What a nanobody needs to hold on to ribosomal protein bL21

The target here is bL21, a protein of the bacterial large ribosomal subunit, and the binder is a nanobody. The site is awkward because it asks for several things at once. An exposed strand offers backbone for pairing, but its side chains switch between greasy valines and isoleucines and a charged glutamate. Around it sit loops with more acid, an asparagine and small residues, plus a lysine on a neighboring strand. A binder has to pair with the strand, cover the grease and satisfy the charges together.

All of this is computed: structures and outcomes come from a structure prediction model's view of the interface, and no experiment has confirmed any of it.

Target sequence: MYVIVEINGQQFKAEQGKKLFVHHIQNAESGAVVEFDKVLLVDNNGEVTVGVPTVEGAKVVCEVLSPLVKGDKVLVFHKKRRKGYRKLNGHRQQFTEVSIKEVIA

Starting nanobody: QVQLVESVGGLVQPGDSLRLSCAASGPDFNRYAFAWFRQVPGKEREFVSHIYSPTSTYYADSVEGRFTISRDSAKRTVYLQMNTLAPEDTAAYYCAAAKKGITLIGDEASYDSWGQGTLVTVSS

The two are predicted to dock like this:
């Protein structure tokens, strides 16, 4: 069974035992429990429930593994070359790594 | 937005039980998670319990096994059953609700609606 969950405007496939990297959750610490309740779709072995807009009563329960992880630098170019290069300041998006402990559907 | 009103608390003896209720008014009761927090005067507010559904509940270590959180959709009410009360349980108890899509359980910032609080006193 898997669900599609919306977290900060992004959609994730969630299955028990998998990991997610989500936008940084302020005040999260390793071992903390986080609930994500914007479940858009539940696929229970081919039985699909589509939310309107969300599936009521469904959620994803996660444990925080790493509260802050920085991703790769994001480079923005107007052309493939020089113009953007000198105006690029490295900006690393901040993520929280979570383990999916339970998917409730 | 949900509005929350706690029941009147009380003065009880050690070992007694007390049940708090929190009436939730407004739309979308079933889309909220609810929690109880408590605050001893002069200390930071602390997490007590959280409920999303009858099978999805969480408790602070200090109350696990003694307190039970529940919710009743028909009455639009959240309950906290407090058993085996001790003087250390004396506090103002607050009902809280979360509907932001991301709830860090026990973190006050995750809860967007709060009751006014109700005092529970356990005599020493």
């Amino acid at each position: 069974m898997y669900v599609i969950v919306e977290i900060n405007g992004q959609q994730f496939k969630a299955e028990q035992g998998k990991k997610l990297f989500v936008h940084h959750i302020q005040n999260a610490e390793s071992g903390a429990v986080v609930e994500f309740d914007k479940v858009l779709l539940v696929d229970n072995n081919g039985e699909v429930t589509v939310g309107v807009p969300t599936v009521e009563g469904a959620k994803v329960v996660c444990e925080v593994l790493s509260p802050l992880v920085k991703g790769d630098k994001v480079l923005v170019f107007h052309k493939k070359r020089r113009k953007g290069y000198r105006k690029l300041n490295g900006h690393r998006q901040q993520f929280t790594e979570v383990s999916i402990k339970e998917v409730i559907a | 937005q949900v509005q929350l009103v706690e029941s009147v608390g009380g003065l009880v003896q050690p070992g007694d039980s007390l049940r708090l209720s929190c009436a939730a008014s407004g739309p979308d009761f079933n889309r909220y998670a609810f929690a109880w927090f408590r605050q001893v005067p002069g200390k930071e507010r602390e997490f007590v319990s959280h409920i999303y559904s009858p099978t999805s509940t969480y408790y602070a270590d200090s109350v696990e096994g003694r307190f039970t959180i529940s919710r009743d959709s028909a009455k639009r009410t959240v309950y906290l059953q407090m058993n085996t009360l001790a003087p250390e349980d004396t506090a103002a108890y607050y009902c809280a609700a979360a509907k932001k899509g991301i709830t860090l359980i026990g973190d006050e910032a995750s809860y967007d609606s709060w009751g006014q609080g109700t005092l529970v006193t356990v005599s020493s």

In the starting model, CDR3 does the strand pairing. Gly101, Thr103 and Ile105 bond backbone to backbone with the target's Asp37, Glu35 and Val33. Ile102 packs on target Ile7 and Phe36, while Leu104 and Asp107 reach target Asn27. CDR1 and CDR2 work the edges: Arg31 bonds to target Thr54, His50 to Glu35 and Ser56 to Lys59, while Tyr52 packs on Lys59 and Tyr58 on Val33. Each variant below is built on the reference, meaning the best design so far, and replaces it only if predicted better.

The first variant puts methionine in place of Leu104, the CDR3 side chain resting on target Asn27 and Ala28. With methionine in place, the binder is predicted to underperform the reference, which stays. Met104 now sits against target Ala28 and Val34, and binder Asp107 loses its contacts with Asn27. Methionine is greasy too, but more flexible, which may make it a poorer fit.

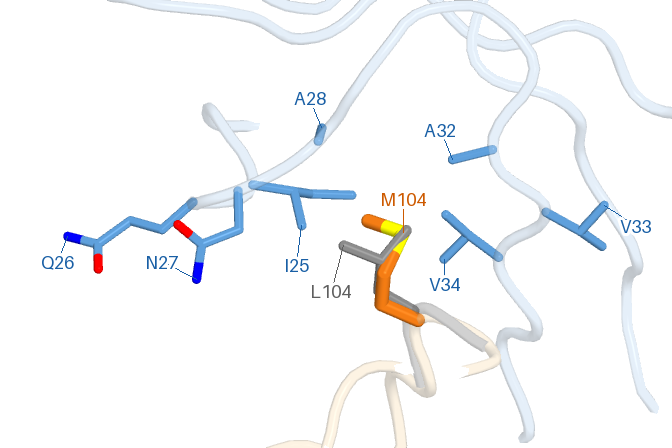
Methionine in place of Leu104, with the old side chain gray, the new one orange and target residues including Asn27, Ala28 and Val34 blue. Dashes in these pictures mark polar contacts in a single prediction; the text follows the consensus of the predictions, so the two can differ.

Looked at tryptophan in place of Ile105 today. Ile105 pairs with the backbone of target Val33 and packs on Val33 and Glu35. Predicted call: reduces binding, by a wide margin. The reference is unchanged. The model finds no placement for Trp105 that it trusts, so there are no new contacts to read; the likely problem is sheer bulk against the strand.

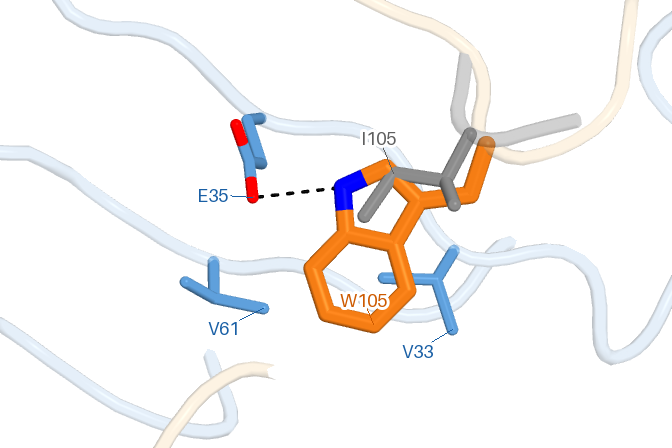
Tryptophan in place of Ile105, near target Val33, Glu35 and Val61.

Next is aspartate in place of Thr103, whose backbone pairs with that of target Glu35. It would seem that this mutation leaves predicted affinity for the target far lower, so threonine stays in the reference. The interface is no longer modelled with confidence. A negative side chain beside Glu35 probably meets charge repulsion.

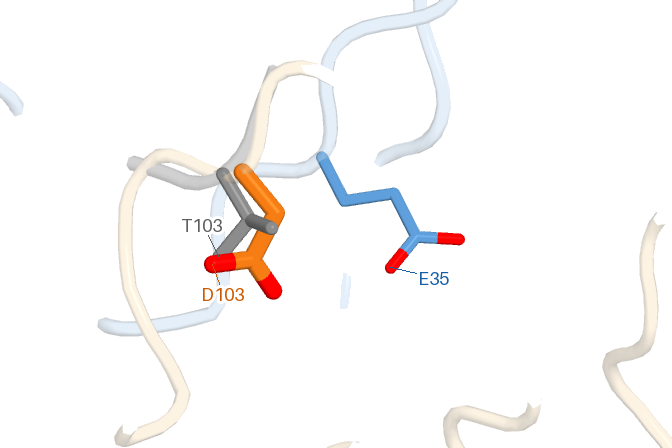
Aspartate in place of Thr103, beside target Glu35.

Back to position 104, this time with tryptophan in place of Leu104, which still packs on target Asn27 and Ala28. With tryptophan in place, the binder is predicted to underperform the reference badly, and leucine is kept. No reliable pose emerges. Tryptophan is greasy enough, so size is the likelier objection.

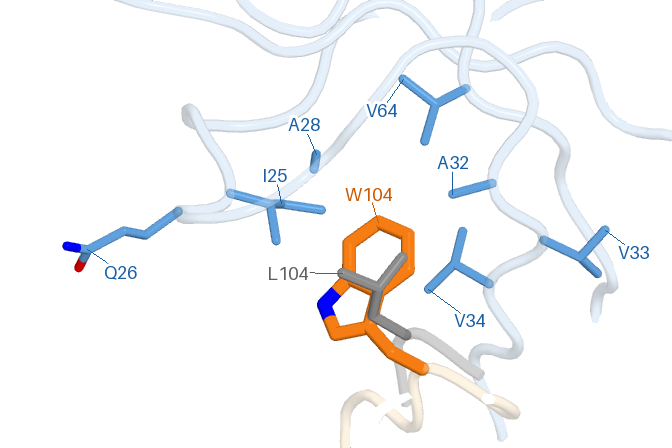
Tryptophan in place of Leu104, with target residues including Ile25, Ala28 and Val34.

Looked at a double variant today: lysine in place of Ile102 and alanine in place of Ile105. The first isoleucine packs on target Ile7 and Phe36, the second on Val33 and Glu35 while pairing with Val33. Predicted call: reduces binding, severely. Neither mutation is carried forward. The model can't place the new residues convincingly. Swapping grease for a charge at one site and a stub at the other plausibly costs hydrophobic contact, but the pair can't be split.

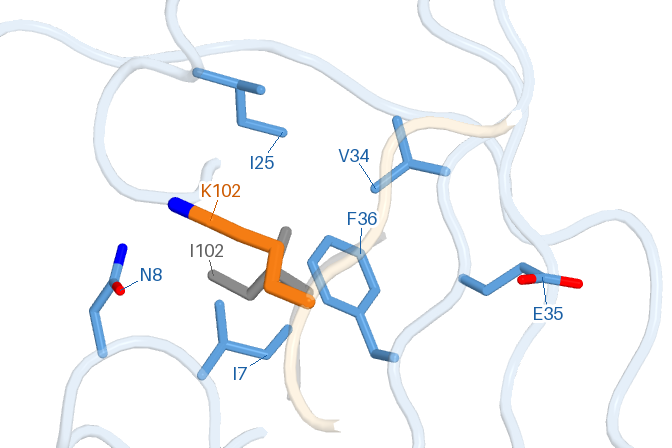
Lysine in place of Ile102, near target Ile7, Ile25 and Phe36.

Over to CDR1, with tyrosine in place of Arg31, which hydrogen-bonds to target Thr54. It would seem that this mutation leaves predicted affinity about where it was, and the reference keeps arginine. Tyr31 packs on target Glu56 instead. Tyr52 gains contacts with Gly57 and Ile104, while Ser56 loses its bond to Lys59 and Asp107 its packing on Asn27. Gains and losses may roughly cancel.

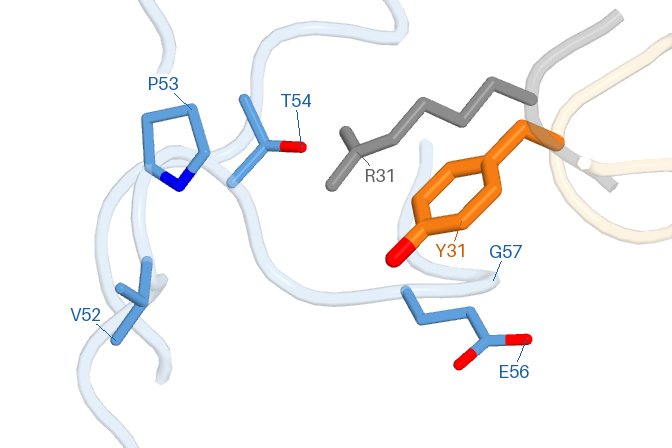
Tyrosine in place of Arg31, near target Thr54, Glu56 and Gly57.

Another pair: arginine in place of Lys100, which only grazes target Lys38, and valine in place of Ile105, with its Val33 pairing and its packing on Val33 and Glu35. With both in place, the binder is predicted to outperform the reference, and both mutations carry forward. Val105 keeps every contact isoleucine had, and Arg100 lightly touches Asp37 as well as Lys38. Asn30 gains packing on Glu56, but Ser56 and Asp107 each lose a contact, so the contact list doesn't really explain the gain.

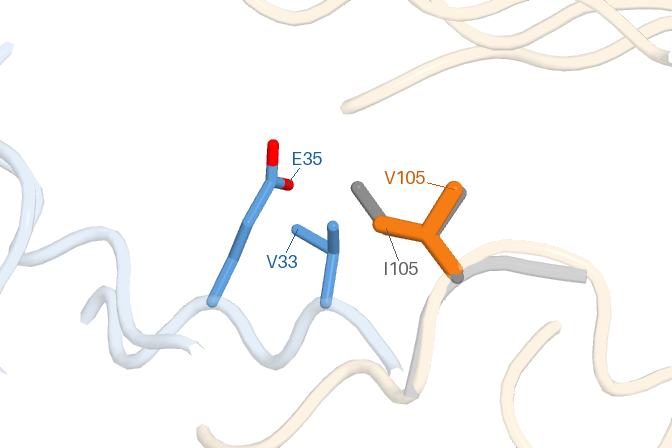
Valine in place of Ile105, against target Val33 and Glu35.

Looked at lysine in place of Tyr58 together with proline in place of Ile102 today. Tyr58 packs on target Val33, and Ile102 on Ile7 and Phe36. Predicted call: reduces binding, by a lot. The reference stands. The modelled interface is too uncertain to interpret. Both changes give up greasy surface, and proline also stiffens the loop, but which one matters more is open.

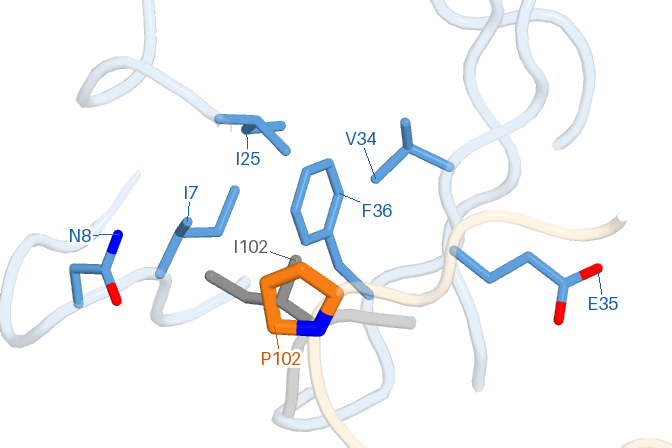
Proline in place of Ile102, near target Ile7, Ile25 and Phe36.

The next variant has glycine in place of Arg31 and tyrosine in place of Leu104. In the current reference Arg31 bonds to target Thr54 and packs on Glu56; Leu104 is still on Asn27 and Ala28. It would seem that the pair leaves predicted affinity far lower, and neither is kept. The model offers no dependable contacts. A large, polar-tipped ring may suit the leucine's spot poorly, though losing the arginine could contribute.

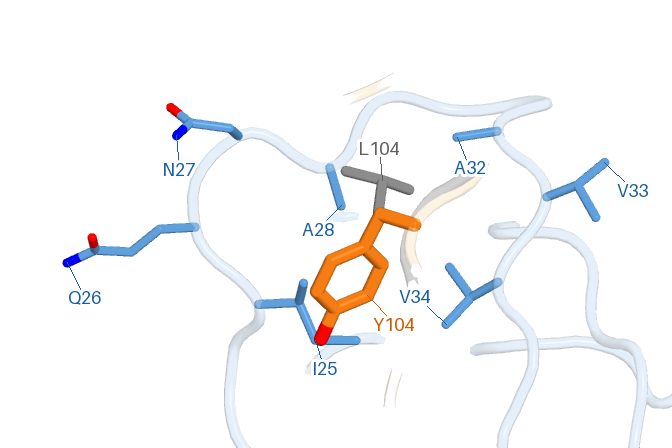
Tyrosine in place of Leu104, near target Asn27, Ala28 and Val34.

Now leucine in place of Asn30, a CDR1 residue that hydrogen-bonds to target Glu56 and packs on it. With leucine in place, the binder is predicted to match the reference, which keeps asparagine. Leu30 makes no lasting contact with the target. Leucine can't hydrogen-bond through its side chain, so that bond to Glu56 is probably worth little here.

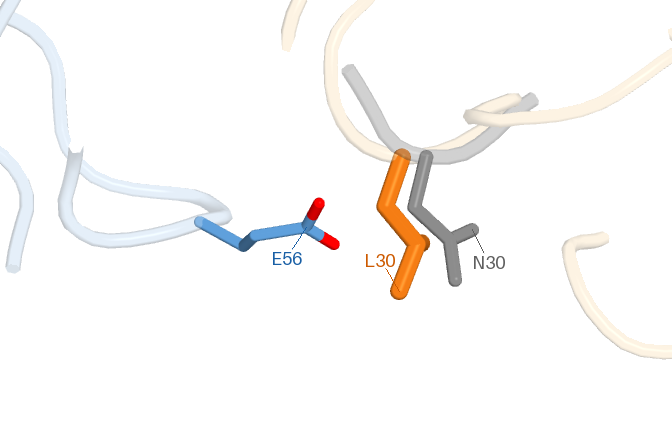
Leucine in place of Asn30, near target Glu56.

Looked at histidine in place of Arg31 with tyrosine in place of Leu104 today. The old residues are the same two: arginine on target Thr54 and Glu56, leucine on Asn27 and Ala28. Predicted call: reduces binding, again heavily. Both are dropped. There is no trustworthy pose. Tyr104 is common to both failed pairs, which points toward it without proving the case.

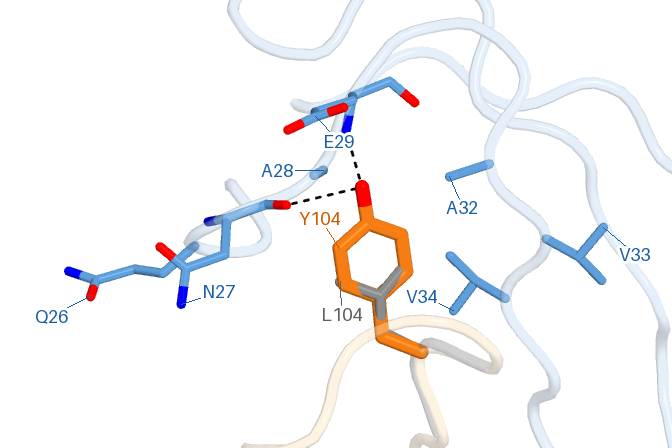
Tyrosine in place of Leu104, here near target Asn27, Glu29 and Val33.

This variant combines alanine in place of His50, which bonds to and packs on target Glu35, with tryptophan in place of Thr103, which pairs with the Glu35 backbone. It would seem that the two leave predicted affinity far lower, so the reference holds. The new side chains have no settled position. Alanine can't replace the histidine's hydrogen bond, and tryptophan is very bulky; either could be responsible.

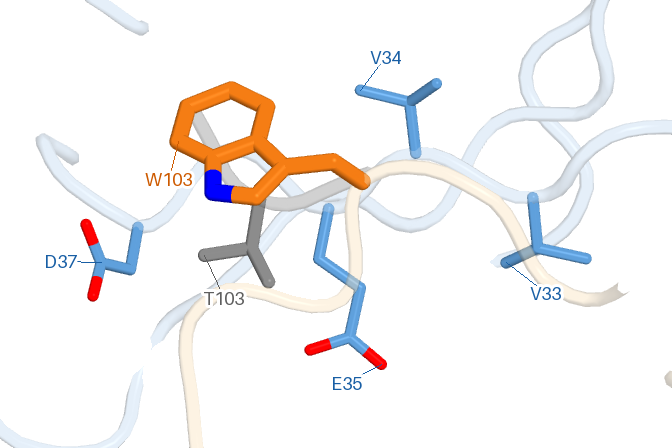
Tryptophan in place of Thr103, near target Val34, Glu35 and Asp37.

On to CDR2, with serine in place of Tyr52. In the reference the tyrosine side chain bonds to the backbone of target Gly57 and Ala58 and packs on Gly57 and Lys59. With serine in place, the binder is predicted to outperform the reference, and the mutation is carried forward. Ser52 hydrogen-bonds to Glu35, its backbone bonds to Lys59, and neighboring Ser53 now packs on Ile104. A small polar residue likely lets the loop meet the acid directly.

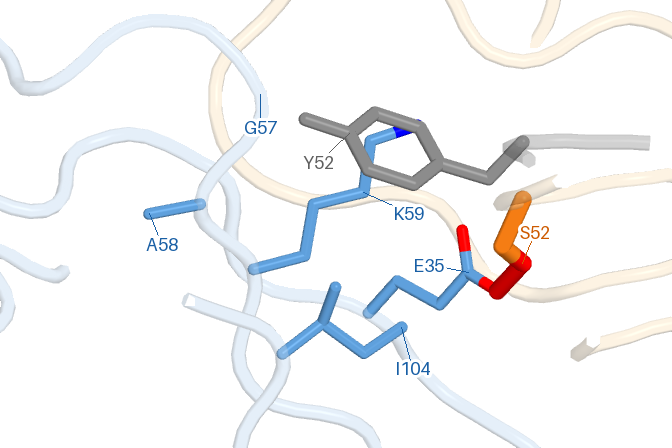
Serine in place of Tyr52, near target Glu35, Lys59 and Ile104.

Looked at arginine in place of His50 today, the histidine still bonding to and packing on target Glu35. Predicted call: reduces binding, plainly though not drastically. Histidine stays. Arg50 does form a salt bridge with Glu35, and Tyr58 and Ile102 gain contacts. But Asn30, Arg31 and Ser53 lose theirs with Glu56, Thr54 and Ile104, a cost the new charge pair may not repay.

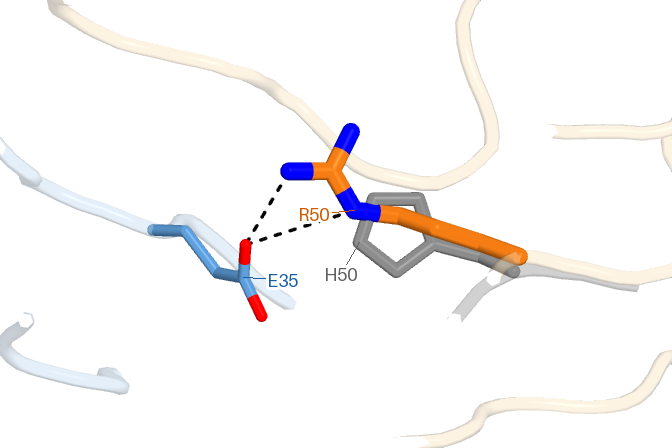
Arginine in place of His50, beside target Glu35.

Here arginine goes in place of Ser52, which bonds to target Glu35 and, through its backbone, Lys59, and phenylalanine in place of Thr103, paired with Glu35. It would seem that this double mutation leaves predicted affinity far lower, and neither is kept. No contacts can be read with confidence. Arginine near Lys59 risks repulsion and phenylalanine adds bulk, but the blame can't be divided.

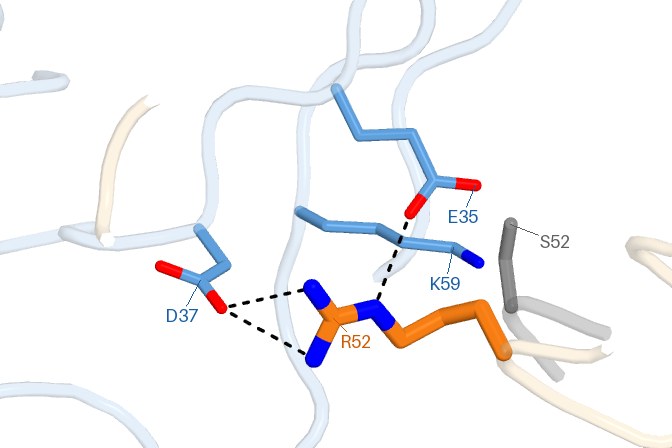
Arginine in place of Ser52, near target Glu35, Asp37 and Lys59.

Next come threonine in place of Arg31, the Thr54 and Glu56 contact, and aspartate in place of Leu104, the Asn27 and Ala28 contact. With both in place, the binder is predicted to fall far short of the reference, which is unchanged. Thr31 only brushes target Asp37 and Glu56, Asp104 lies against Val34, and Ser53 loses Ile104. A charged group against valine is a poor match, though the shorter residue at 31 may also hurt.

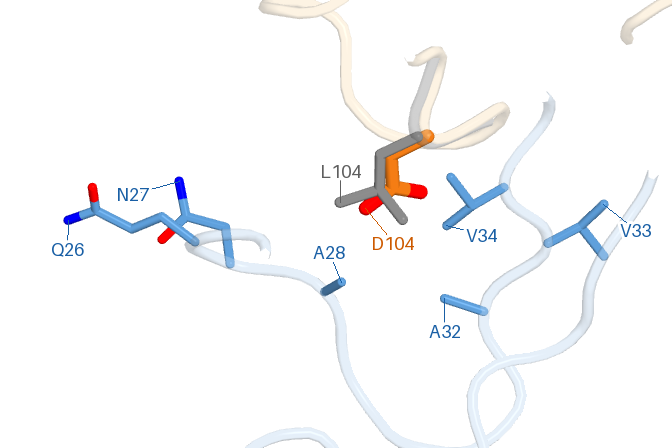
Aspartate in place of Leu104, near target Asn27, Ala28 and Val34.

Looked at histidine in place of Tyr58, which packs on target Val33, plus isoleucine in place of Thr103, which pairs with Glu35, today. Predicted call: enhances binding. Both mutations enter the reference. His58 still packs on Val33, and Ile103 keeps the backbone pairing while adding packing on Glu35. Tyr32 and Arg100 gain backbone bonds to Lys59 and Asp37, and Ile102 reaches Ile25, while His50 and Val105 lose packing on Glu35. The extra greasy contact may help, but the two mutations aren't separated.

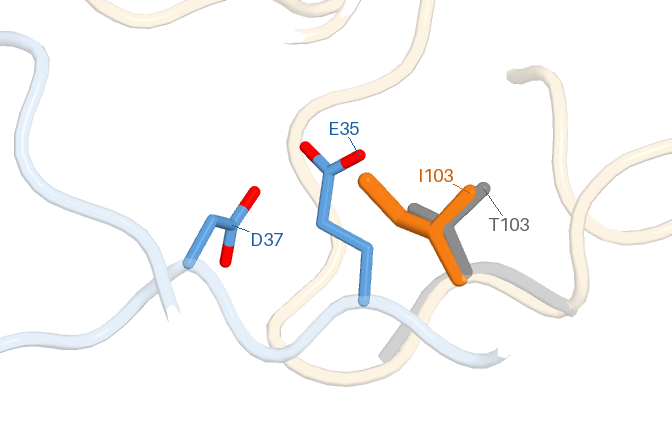
Isoleucine in place of Thr103, near target Glu35 and Asp37.

That variant is the overall best, predicted far better than the start. It carries serine at 52, histidine at 58, arginine at 100, isoleucine at 103 and valine at 105.

Final nanobody: QVQLVESVGGLVQPGDSLRLSCAASGPDFNRYAFAWFRQVPGKEREFVSHISSPTSTHYADSVEGRFTISRDSAKRTVYLQMNTLAPEDTAAYYCAAAKRGIILVGDEASYDSWGQGTLVTVSS

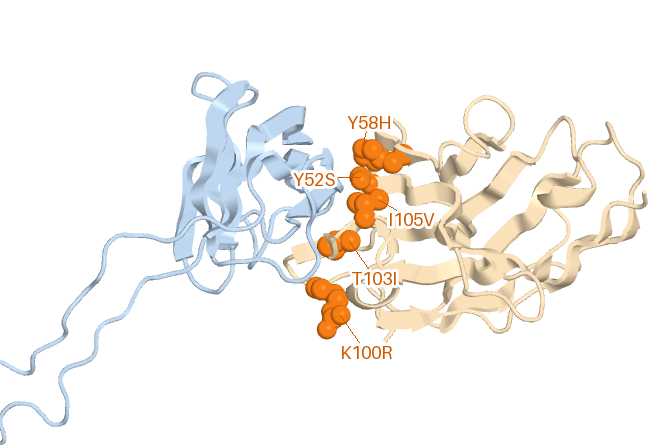
The whole final complex, target pale blue and binder pale orange, with the side chains that differ from the start as orange spheres.

So what does bL21 want from a binder here? The predictions favor a CDR3 that pairs with the strand through residues 101, 103 and 105 and presents fitted, uncharged grease. Keep leucine at 104: methionine alone is predicted worse and tryptophan alone far worse. At 105, valine belongs to a winning pair, while tryptophan alone fails badly. At 103, isoleucine also sits in a winning pair, and aspartate alone is strongly disfavored next to Glu35. Isoleucine at 102 looks worth keeping, though its replacements were only tried in pairs.

In CDR2, the predictions favor small, polar serine at 52, and histidine over arginine at 50, even though arginine gains a salt bridge. Histidine at 58 is promising but unisolated. CDR1 seems more forgiving: tyrosine at 31 and leucine at 30 each come out about even. What to avoid is oversized rings at 104 and 105, acid beside Glu35, and judging a mutation by one attractive new contact while its neighbors let go.